# Reshaping a nanobody against an FeS cluster biogenesis domain-containing protein

Our target was the FeS cluster biogenesis domain-containing protein from Vagococcus vulneris.

Target sequence: MIRMRLTISDDVLKVVPELKKGFVLTLNDGSNDFSSAQGCCMIGERCLLIPTDSLIEPFNIVVNSNVSKVWISKYDTMFINGNMTLDINPTAKTIMLRNDGGIIDSNVTVYKETATKVN

Starting nanobody, numbered sequentially: QVQLVESGGGSVQAGGSLRLSCAASGSTSSLNAMGWFRQAPGKEREGVAALLIPIGFTYYADSVKGRFTVSLDNAKNTVYLQMNSLKPEDTALYYCAASPLLSSRLRFPEIYNYWGQGTQVTVSA

Here is the predicted structure of the unmutated complex.
Amino acid sequence: MIRMRLTISDDVLKVVPELKKGFVLTLNDGSNDFSSAQGCCMIGERCLLIPTDSLIEPFNIVVNSNVSKVWISKYDTMFINGNMTLDINPTAKTIMLRNDGGIIDSNVTVYKETATKVN
Amino acid sequence: QVQLVESGGGSVQAGGSLRLSCAASGSTSSLNAMGWFRQAPGKEREGVAALLIPIGFTYYADSVKGRFTVSLDNAKNTVYLQMNSLKPEDTALYYCAASPLLSSRLRFPEIYNYWGQGTQVTVSA
């Protein structure tokens, strides 16, 4: 049974077109090595989008979306769940993740680190 | 099926720089992760820096951030570790590691299937 759904707005796809190939939706809280945060006691979960066309362990749960394949971990589902939307906050111009209960993260981070090429 | 050969180790004074190389041969098109580990006498092997190749993600241990840079020459199947501002605490045997596994757990040695023999880095005060 589909318990989670993610609707991605066209405005988000204009800002981050690499999400069209697929992505991981996870926490930027230190629970994974992609995180830049160190388990902070901030205003709640910080979310991280990691563009990818392939499954990355342990993000092996698929979230139904209107655009592309979205992966999440079992740990992530404790914080990121429900009928969700990714949209642009029109005032702040940040990426916002919401669900039926309200705002999950008002400033979602997109991973952009790239390995340095030799010359 | 994959062989890893490290080079570039040696002795240097504190504040100096070294560049380590790890040449991969064999079935290298199957590799999704490559990285560097180090082990000092009496200590456990620790992850230093690693790449998750398909997404260009780089991991760095907190102790080396800003000083070390990992990079990949995909045409030569060679990963590099540029080590700047070296400290005596960086003294260790440095190992190259590689894995076919696409995993977010790059700092953990158990995800890596292939290991080099190691190259010694010694940093004197």
């Amino acid at each position: 049974m589909i318990r989670m759904r993610l609707t991605i707005s066209d405005d988000v796809l204009k800002v981050v077109p690499e999400l069209k190939k697929g992505f991981v939706l996870t926490l930027n809280d230190g629970s994974n090595d992609f995180s830049s945060a160190q388990g902070c006691c901030m205003i709640g979960e910080r979310c991280l989008l990691i563009p990818t066309d392939s499954l990355i362990e342990p993000f092996n749960i698929v979230v139904n979306s209107n655009v592309s394949k979205v992966w999440i971990s079992k740990y992530d589902t404790m914080f990121i769940n429900g009928n969700m939307t990714l949209d642009i906050n029109p005032t702040a111009k940040t990426i916002m993740l919401r669900n039926d209960g309200g705002i999950i993260d008002s400033n979602v981070t997109v991973y952009k680190e790239t390995a340095t090429k030799v010359n | 099926q994959v062989q890893l050969v490290e080079s570039g180790g040696g002795s240097v004074q504190a504040g100096g720089s070294l560049r380590l190389s790890c040449a991969a041969s064999g079935s290298t098109s199957s590799l999704n992760a490559m990285g560097w580990f180090r082990q000092a006498p009496g200590k456990e092997r620790e992850g230093v820096a690693a790449l998750l190749i398909p997404i260009g993600f780089t991991y760095y241990a907190d102790s080396v951030k800003g000083r070390f840079t990992v990079s990949l020459d995909n045409a030569k199947n060679t990963v590099y570790l540029q080590m700047n501002s070296l400290k005596p605490e960086d003294t260790a045997l440095y190992y190259c590691a590689a894995s076919p596994l696409l995993s977010s757990r790059l700092r953990f040695p158990e995800i890596y299937n292939y290991w080099g023999q190691g190259t010694q880095v010694t940093v004197s005060a």

Every structure here, and every verdict on whether a change helped, hurt or preserved binding, was computed rather than measured.

## 1. Y59→R/L102→K

The binder bearing Y59→R/L102→K was predicted to stick less well than the starting design, which remained the current lead. In CDR2, Y59 had only grazed target D33. In CDR3, L102 had rested against target S54 and I56 and made a backbone hydrogen bond with E57. The mutant could not be placed reliably. Lysine may have suited that partly hydrophobic spot poorly, but we cannot separate the two substitutions.

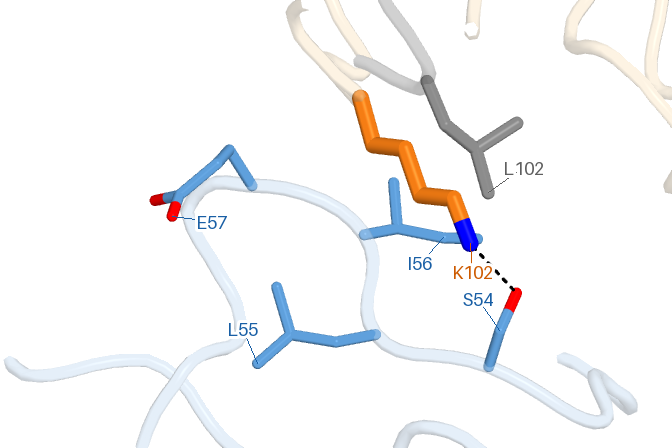
L102→K beside target S54, I56 and E57, with the old side chain gray, the new one orange and target residues blue. In every panel, a dashed line is a polar contact in that particular model; the description keeps to bonds found in a majority of the models.

## 2. S104→P

Next came S104→P, modelled as looser than the current lead. This CDR3 serine had touched target F34 and hydrogen-bonded to the backbone of E57. Proline has neither a hydroxyl nor a backbone NH, so it plausibly disrupted that bonding, though there was no trustworthy pose to check.

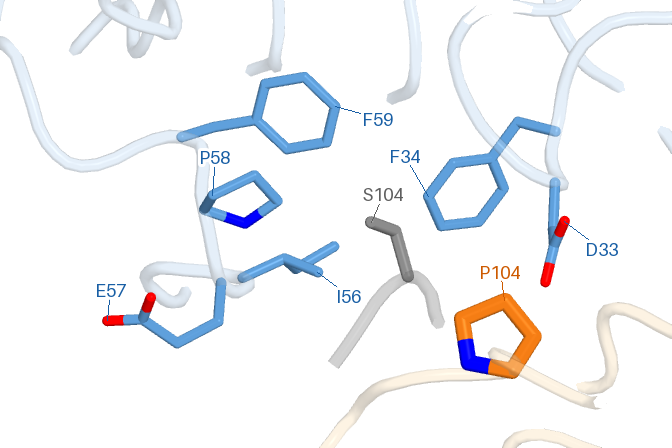
S104→P laid onto the earlier design's pose, near target F34 and E57.

## 3. T58→A/S103→T

With T58→A/S103→T, predicted binding improved, and both substitutions were carried forward. In CDR2, A58 kept threonine's contact with target A115 and added a backbone hydrogen bond to T114, perhaps because a smaller side chain let the chains approach. In CDR3, S103 had brushed target I56 and E57, whereas T103 hydrogen-bonded to the E57 backbone. Either change could have mattered.

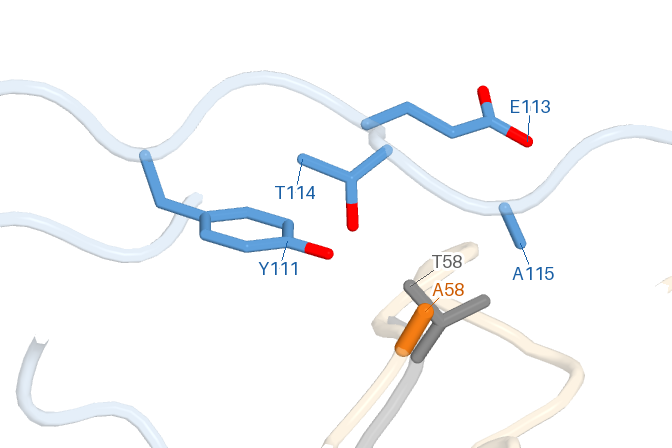
T58→A near target Y111, T114 and A115.

## 4. P100→S/L106→F

For P100→S/L106→F, both in CDR3, the computed effect was favorable, and this mutant became the current lead. Position 100 made no lasting target contact before or after. L106 had scarcely reached target D33, while F106 lay against it and made a backbone hydrogen bond to it. Binder A58 and S104 also gained contact with target T114 and N32, respectively, while binder I55 lost target I56. It is tempting to credit the ring, but removing a proline could also have relaxed the loop.

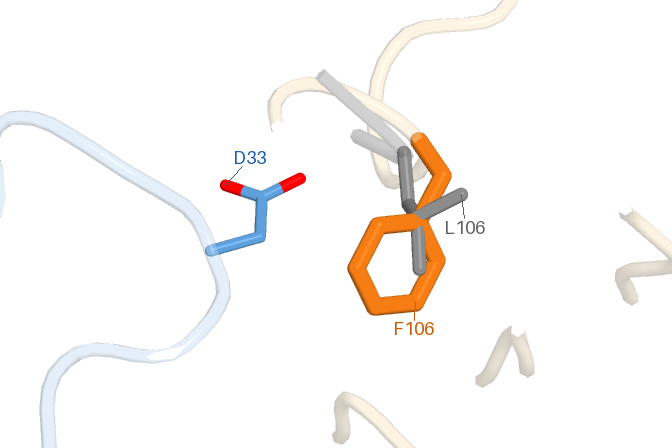
L106→F beside target D33.

## 5. I55→H/T103→K

The binder was then changed by I55→H/T103→K, and a large predicted impairment followed. I55, in CDR2, had leaned on target F34, with a backbone hydrogen bond to Y111. Binder T103 by now only skimmed target I56 and E57. No dependable complex emerged. Polar histidine may have been a poor partner for the target's aromatic ring, although lysine could share the blame.

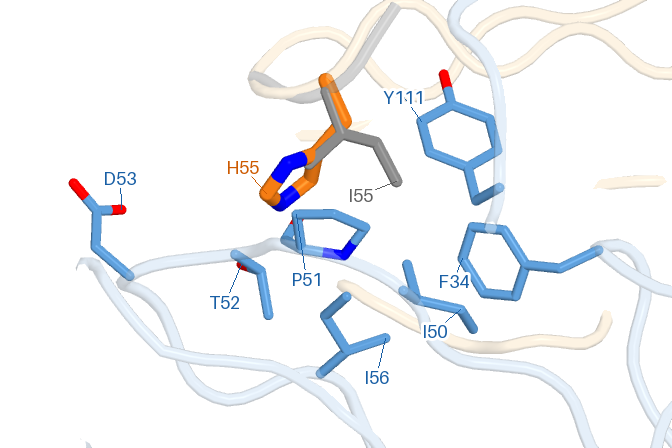
I55→H laid onto the earlier design's pose, near target F34, I56 and Y111.

## 6. L102→M/T103→P

The mutant carrying L102→M/T103→P was expected to bind far worse than the current lead. Binder L102 had contacted target I56 and paired with the E57 backbone, with T103 lightly touching both. The mutant's placement was uncertain. Proline might have distorted this stretch, or flexible methionine might have fitted less snugly than leucine.

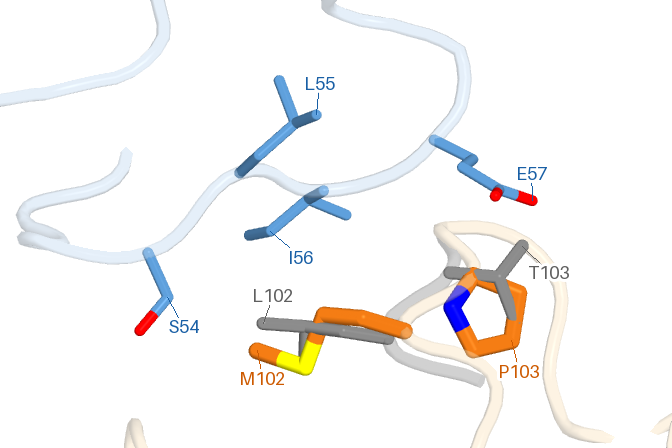
L102→M/T103→P near target I56 and E57.

## 7. A58→T/T103→S

Then came A58→T/T103→S, predicted to be looser than the current lead. Restored T58 still touched target A115, but no longer T114, and its backbone hydrogen bond moved to Y111. Position 103 stayed peripheral. Binder framework residues S71 and L72 lost their hold on target T116, and gains elsewhere, including binder I55 against target I56, apparently did not compensate. This reversal supported the A58 and T103 pair without separating them.

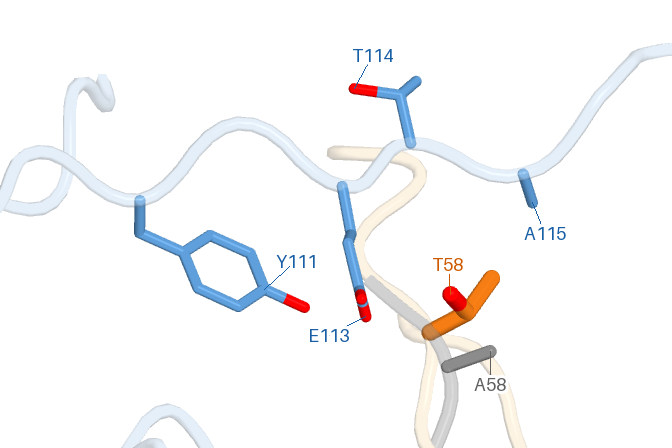
A58→T near target Y111, T114 and A115.

## 8. F106→I

With F106→I, modelled binding held about steady, and the current lead kept phenylalanine. Isoleucine gave up the packing and backbone hydrogen bond with target D33. Other contacts were traded too: binder L72 lost its bond to target T116, while binder I55 and Y80 picked up target I56 and V118, respectively. So the ring seemed dispensable, possibly because the gains offset the losses.

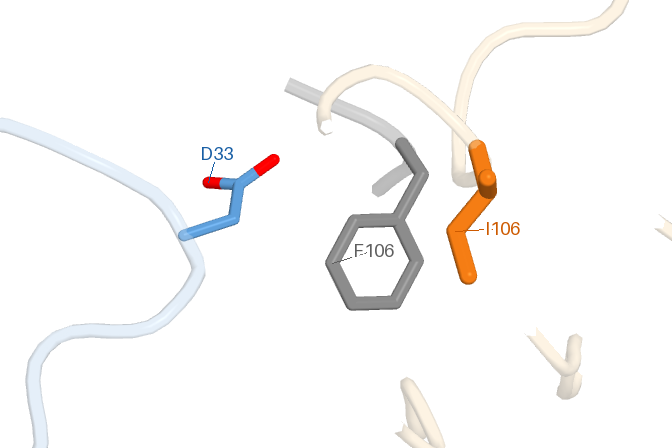
F106→I beside target D33.

## 9. G56→L

The predicted effect of G56→L was favorable, and it joined the current lead. This CDR2 glycine had made backbone hydrogen bonds with target Y111, T114 and A115. Leucine retained those to T114 and A115 and added packing against target E113 and K117. Why would leucine suit charged neighbors? Both carry methylene groups beneath their charged tips, which probably offered it a nonpolar surface.

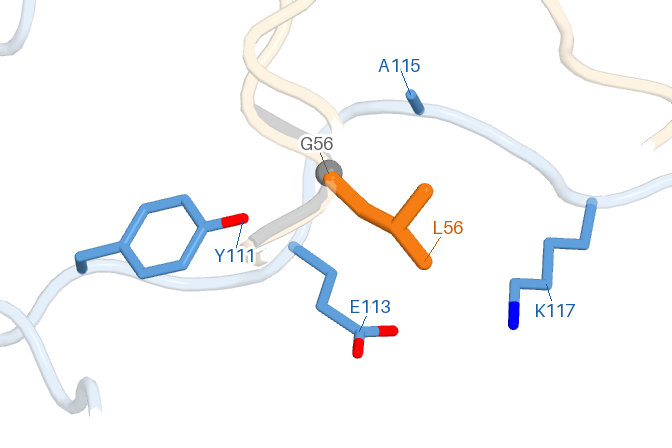
G56→L near target E113, A115 and K117.

## 10. T103→A

The next change was T103→A, and computed binding weakened, so threonine stayed. Both residues made only glancing contact with target I56 and E57. The mutant even gained contacts, between binder F57 and target D33, and between binder R105 and target G30 and S31. The contacts therefore did not explain the result; perhaps branched threonine helped shape CDR3.

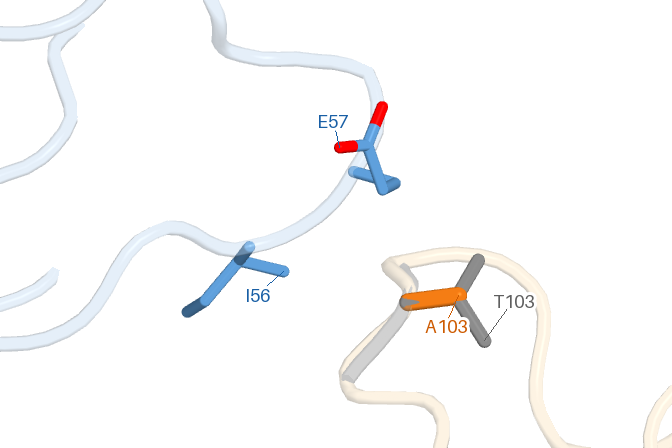
T103→A beside target I56 and E57.

## 11. F57→A

The binder bearing F57→A was predicted to hold the target better, and became the current lead. Alanine touched target F34 and Y111, just as phenylalanine had, so the contacts alone gave no reason. One reading is that a methyl group sufficed at this CDR2 position, where a ring crowded the target's own aromatics.

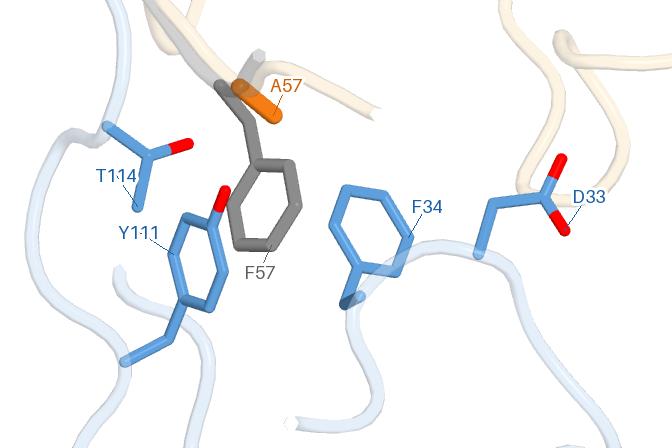
F57→A near target F34 and Y111.

## 12. F106→W

That brings us to F106→W, modelled as far looser than the current lead. F106 had nestled against target D33 and F34, with a backbone hydrogen bond to D33. The mutant found no convincing binding position. Since isoleucine had been tolerated here, the likeliest inference is that tryptophan was too bulky.

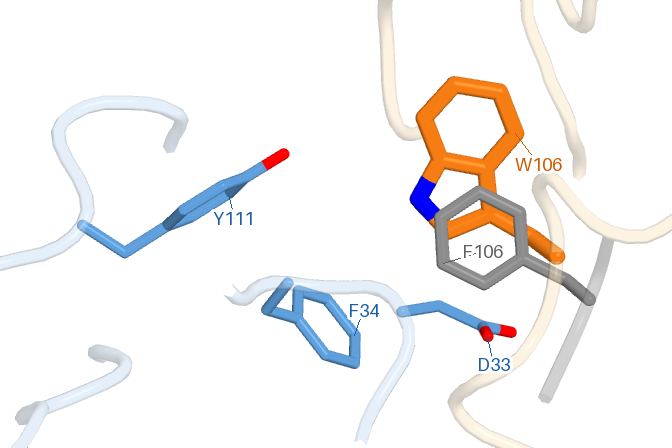
F106→W near target D33, F34 and Y111.

## 13. S104→T

With S104→T, predicted binding deteriorated sharply against the current lead. Serine had fitted against target N32, F34 and F59, bonding to the backbones of D33 and E57. Threonine exchanged the N32 contact for P58 and kept the backbone pairing with E57, but lost the additional E57 bond and the D33 pairing. Binder F106 and R107 also lost their backbone bonds to target D33. One extra methyl group apparently dislodged the neighboring loop.

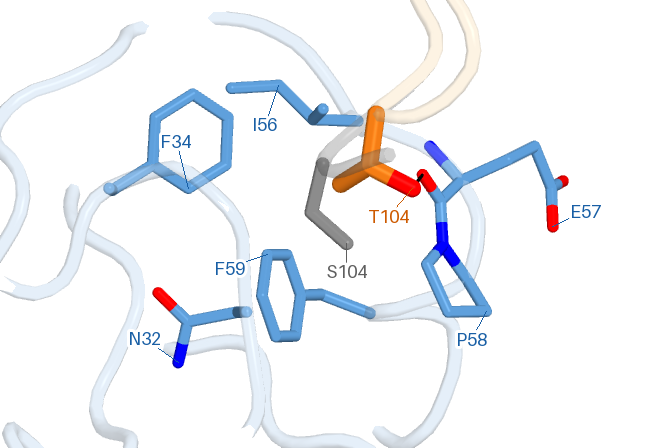
S104→T among target N32, F34, E57, P58 and F59.

## 14. F108→R/E110→S

For F108→R/E110→S, the computed effect was essentially nil, and the current lead stood. Neither CDR3 position engaged the target consistently, before or after. That is probably why such a marked change in charge mattered so little.

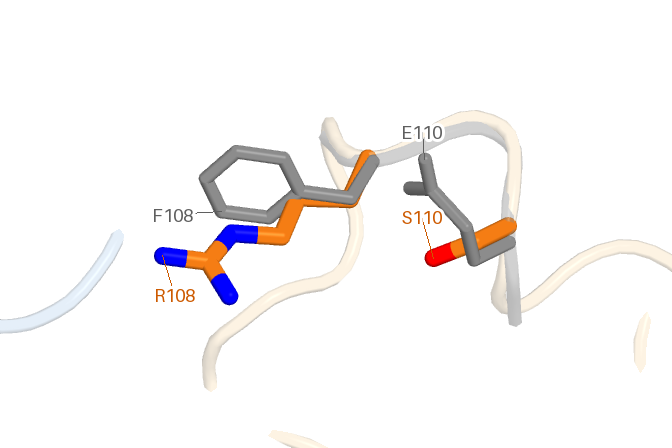
F108→R/E110→S, with no target residue close enough to be drawn.

## 15. L56→I/R105→F

The binder was altered by L56→I/R105→F, and predicted binding fell far below that of the current lead. L56 had lain against target E113 and K117 while pairing with the T114 and A115 backbone. R105, in CDR3, had hydrogen-bonded to the backbone of target S31. A phenylalanine side chain cannot donate that bond, and isoleucine's branching near the backbone might have disturbed CDR2. Without a reliable pose or single mutants, both explanations stayed open.

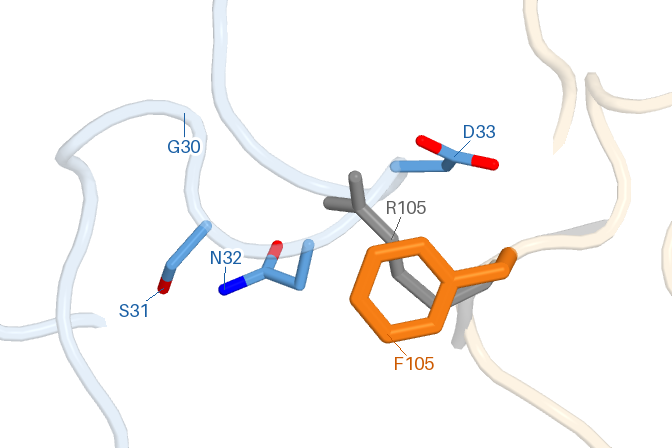
R105→F laid onto the earlier design's pose, near target G30, S31 and N32.

## What this target wants from a binder

The best design overall came from mutant 11. It carried G56→L/F57→A/T58→A/P100→S/S103→T/L106→F, had a confidently modelled interface, and was predicted to bind far better than the start.

Final sequence: QVQLVESGGGSVQAGGSLRLSCAASGSTSSLNAMGWFRQAPGKEREGVAALLIPILAAYYADSVKGRFTVSLDNAKNTVYLQMNSLKPEDTALYYCAASSLLTSRFRFPEIYNYWGQGTQVTVSA

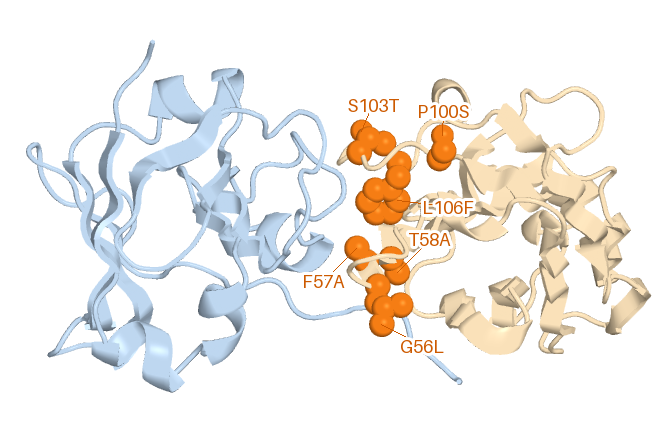
The final complex, with the target pale blue, the binder pale orange and side chains that differ from the start as orange spheres.

So what should you take away? In CDR2, the predictions favored hydrophobic I55 against target F34, leucine at 56 against target E113 and K117, and small residues at 57 and, less certainly, 58. Backbone hydrogen bonds from binder L56, A58 and framework L72 held the target's C-terminal stretch.

In CDR3, they favored leucine at 102 against target I56, threonine at 103, and especially a small serine at 104, bridging the backbones of target D33 and E57. Phenylalanine or isoleucine served at 106. The best model also kept binder R105 bonded to target S31, and binder R107 in a salt bridge with target D33, though neither was tested alone.

The predictions argued against proline or threonine at 104, tryptophan at 106 and alanine at 103. They also disfavored pairs of substitutions that replaced I55, L56, L102 or R105, although there the individual culprits remained unknown.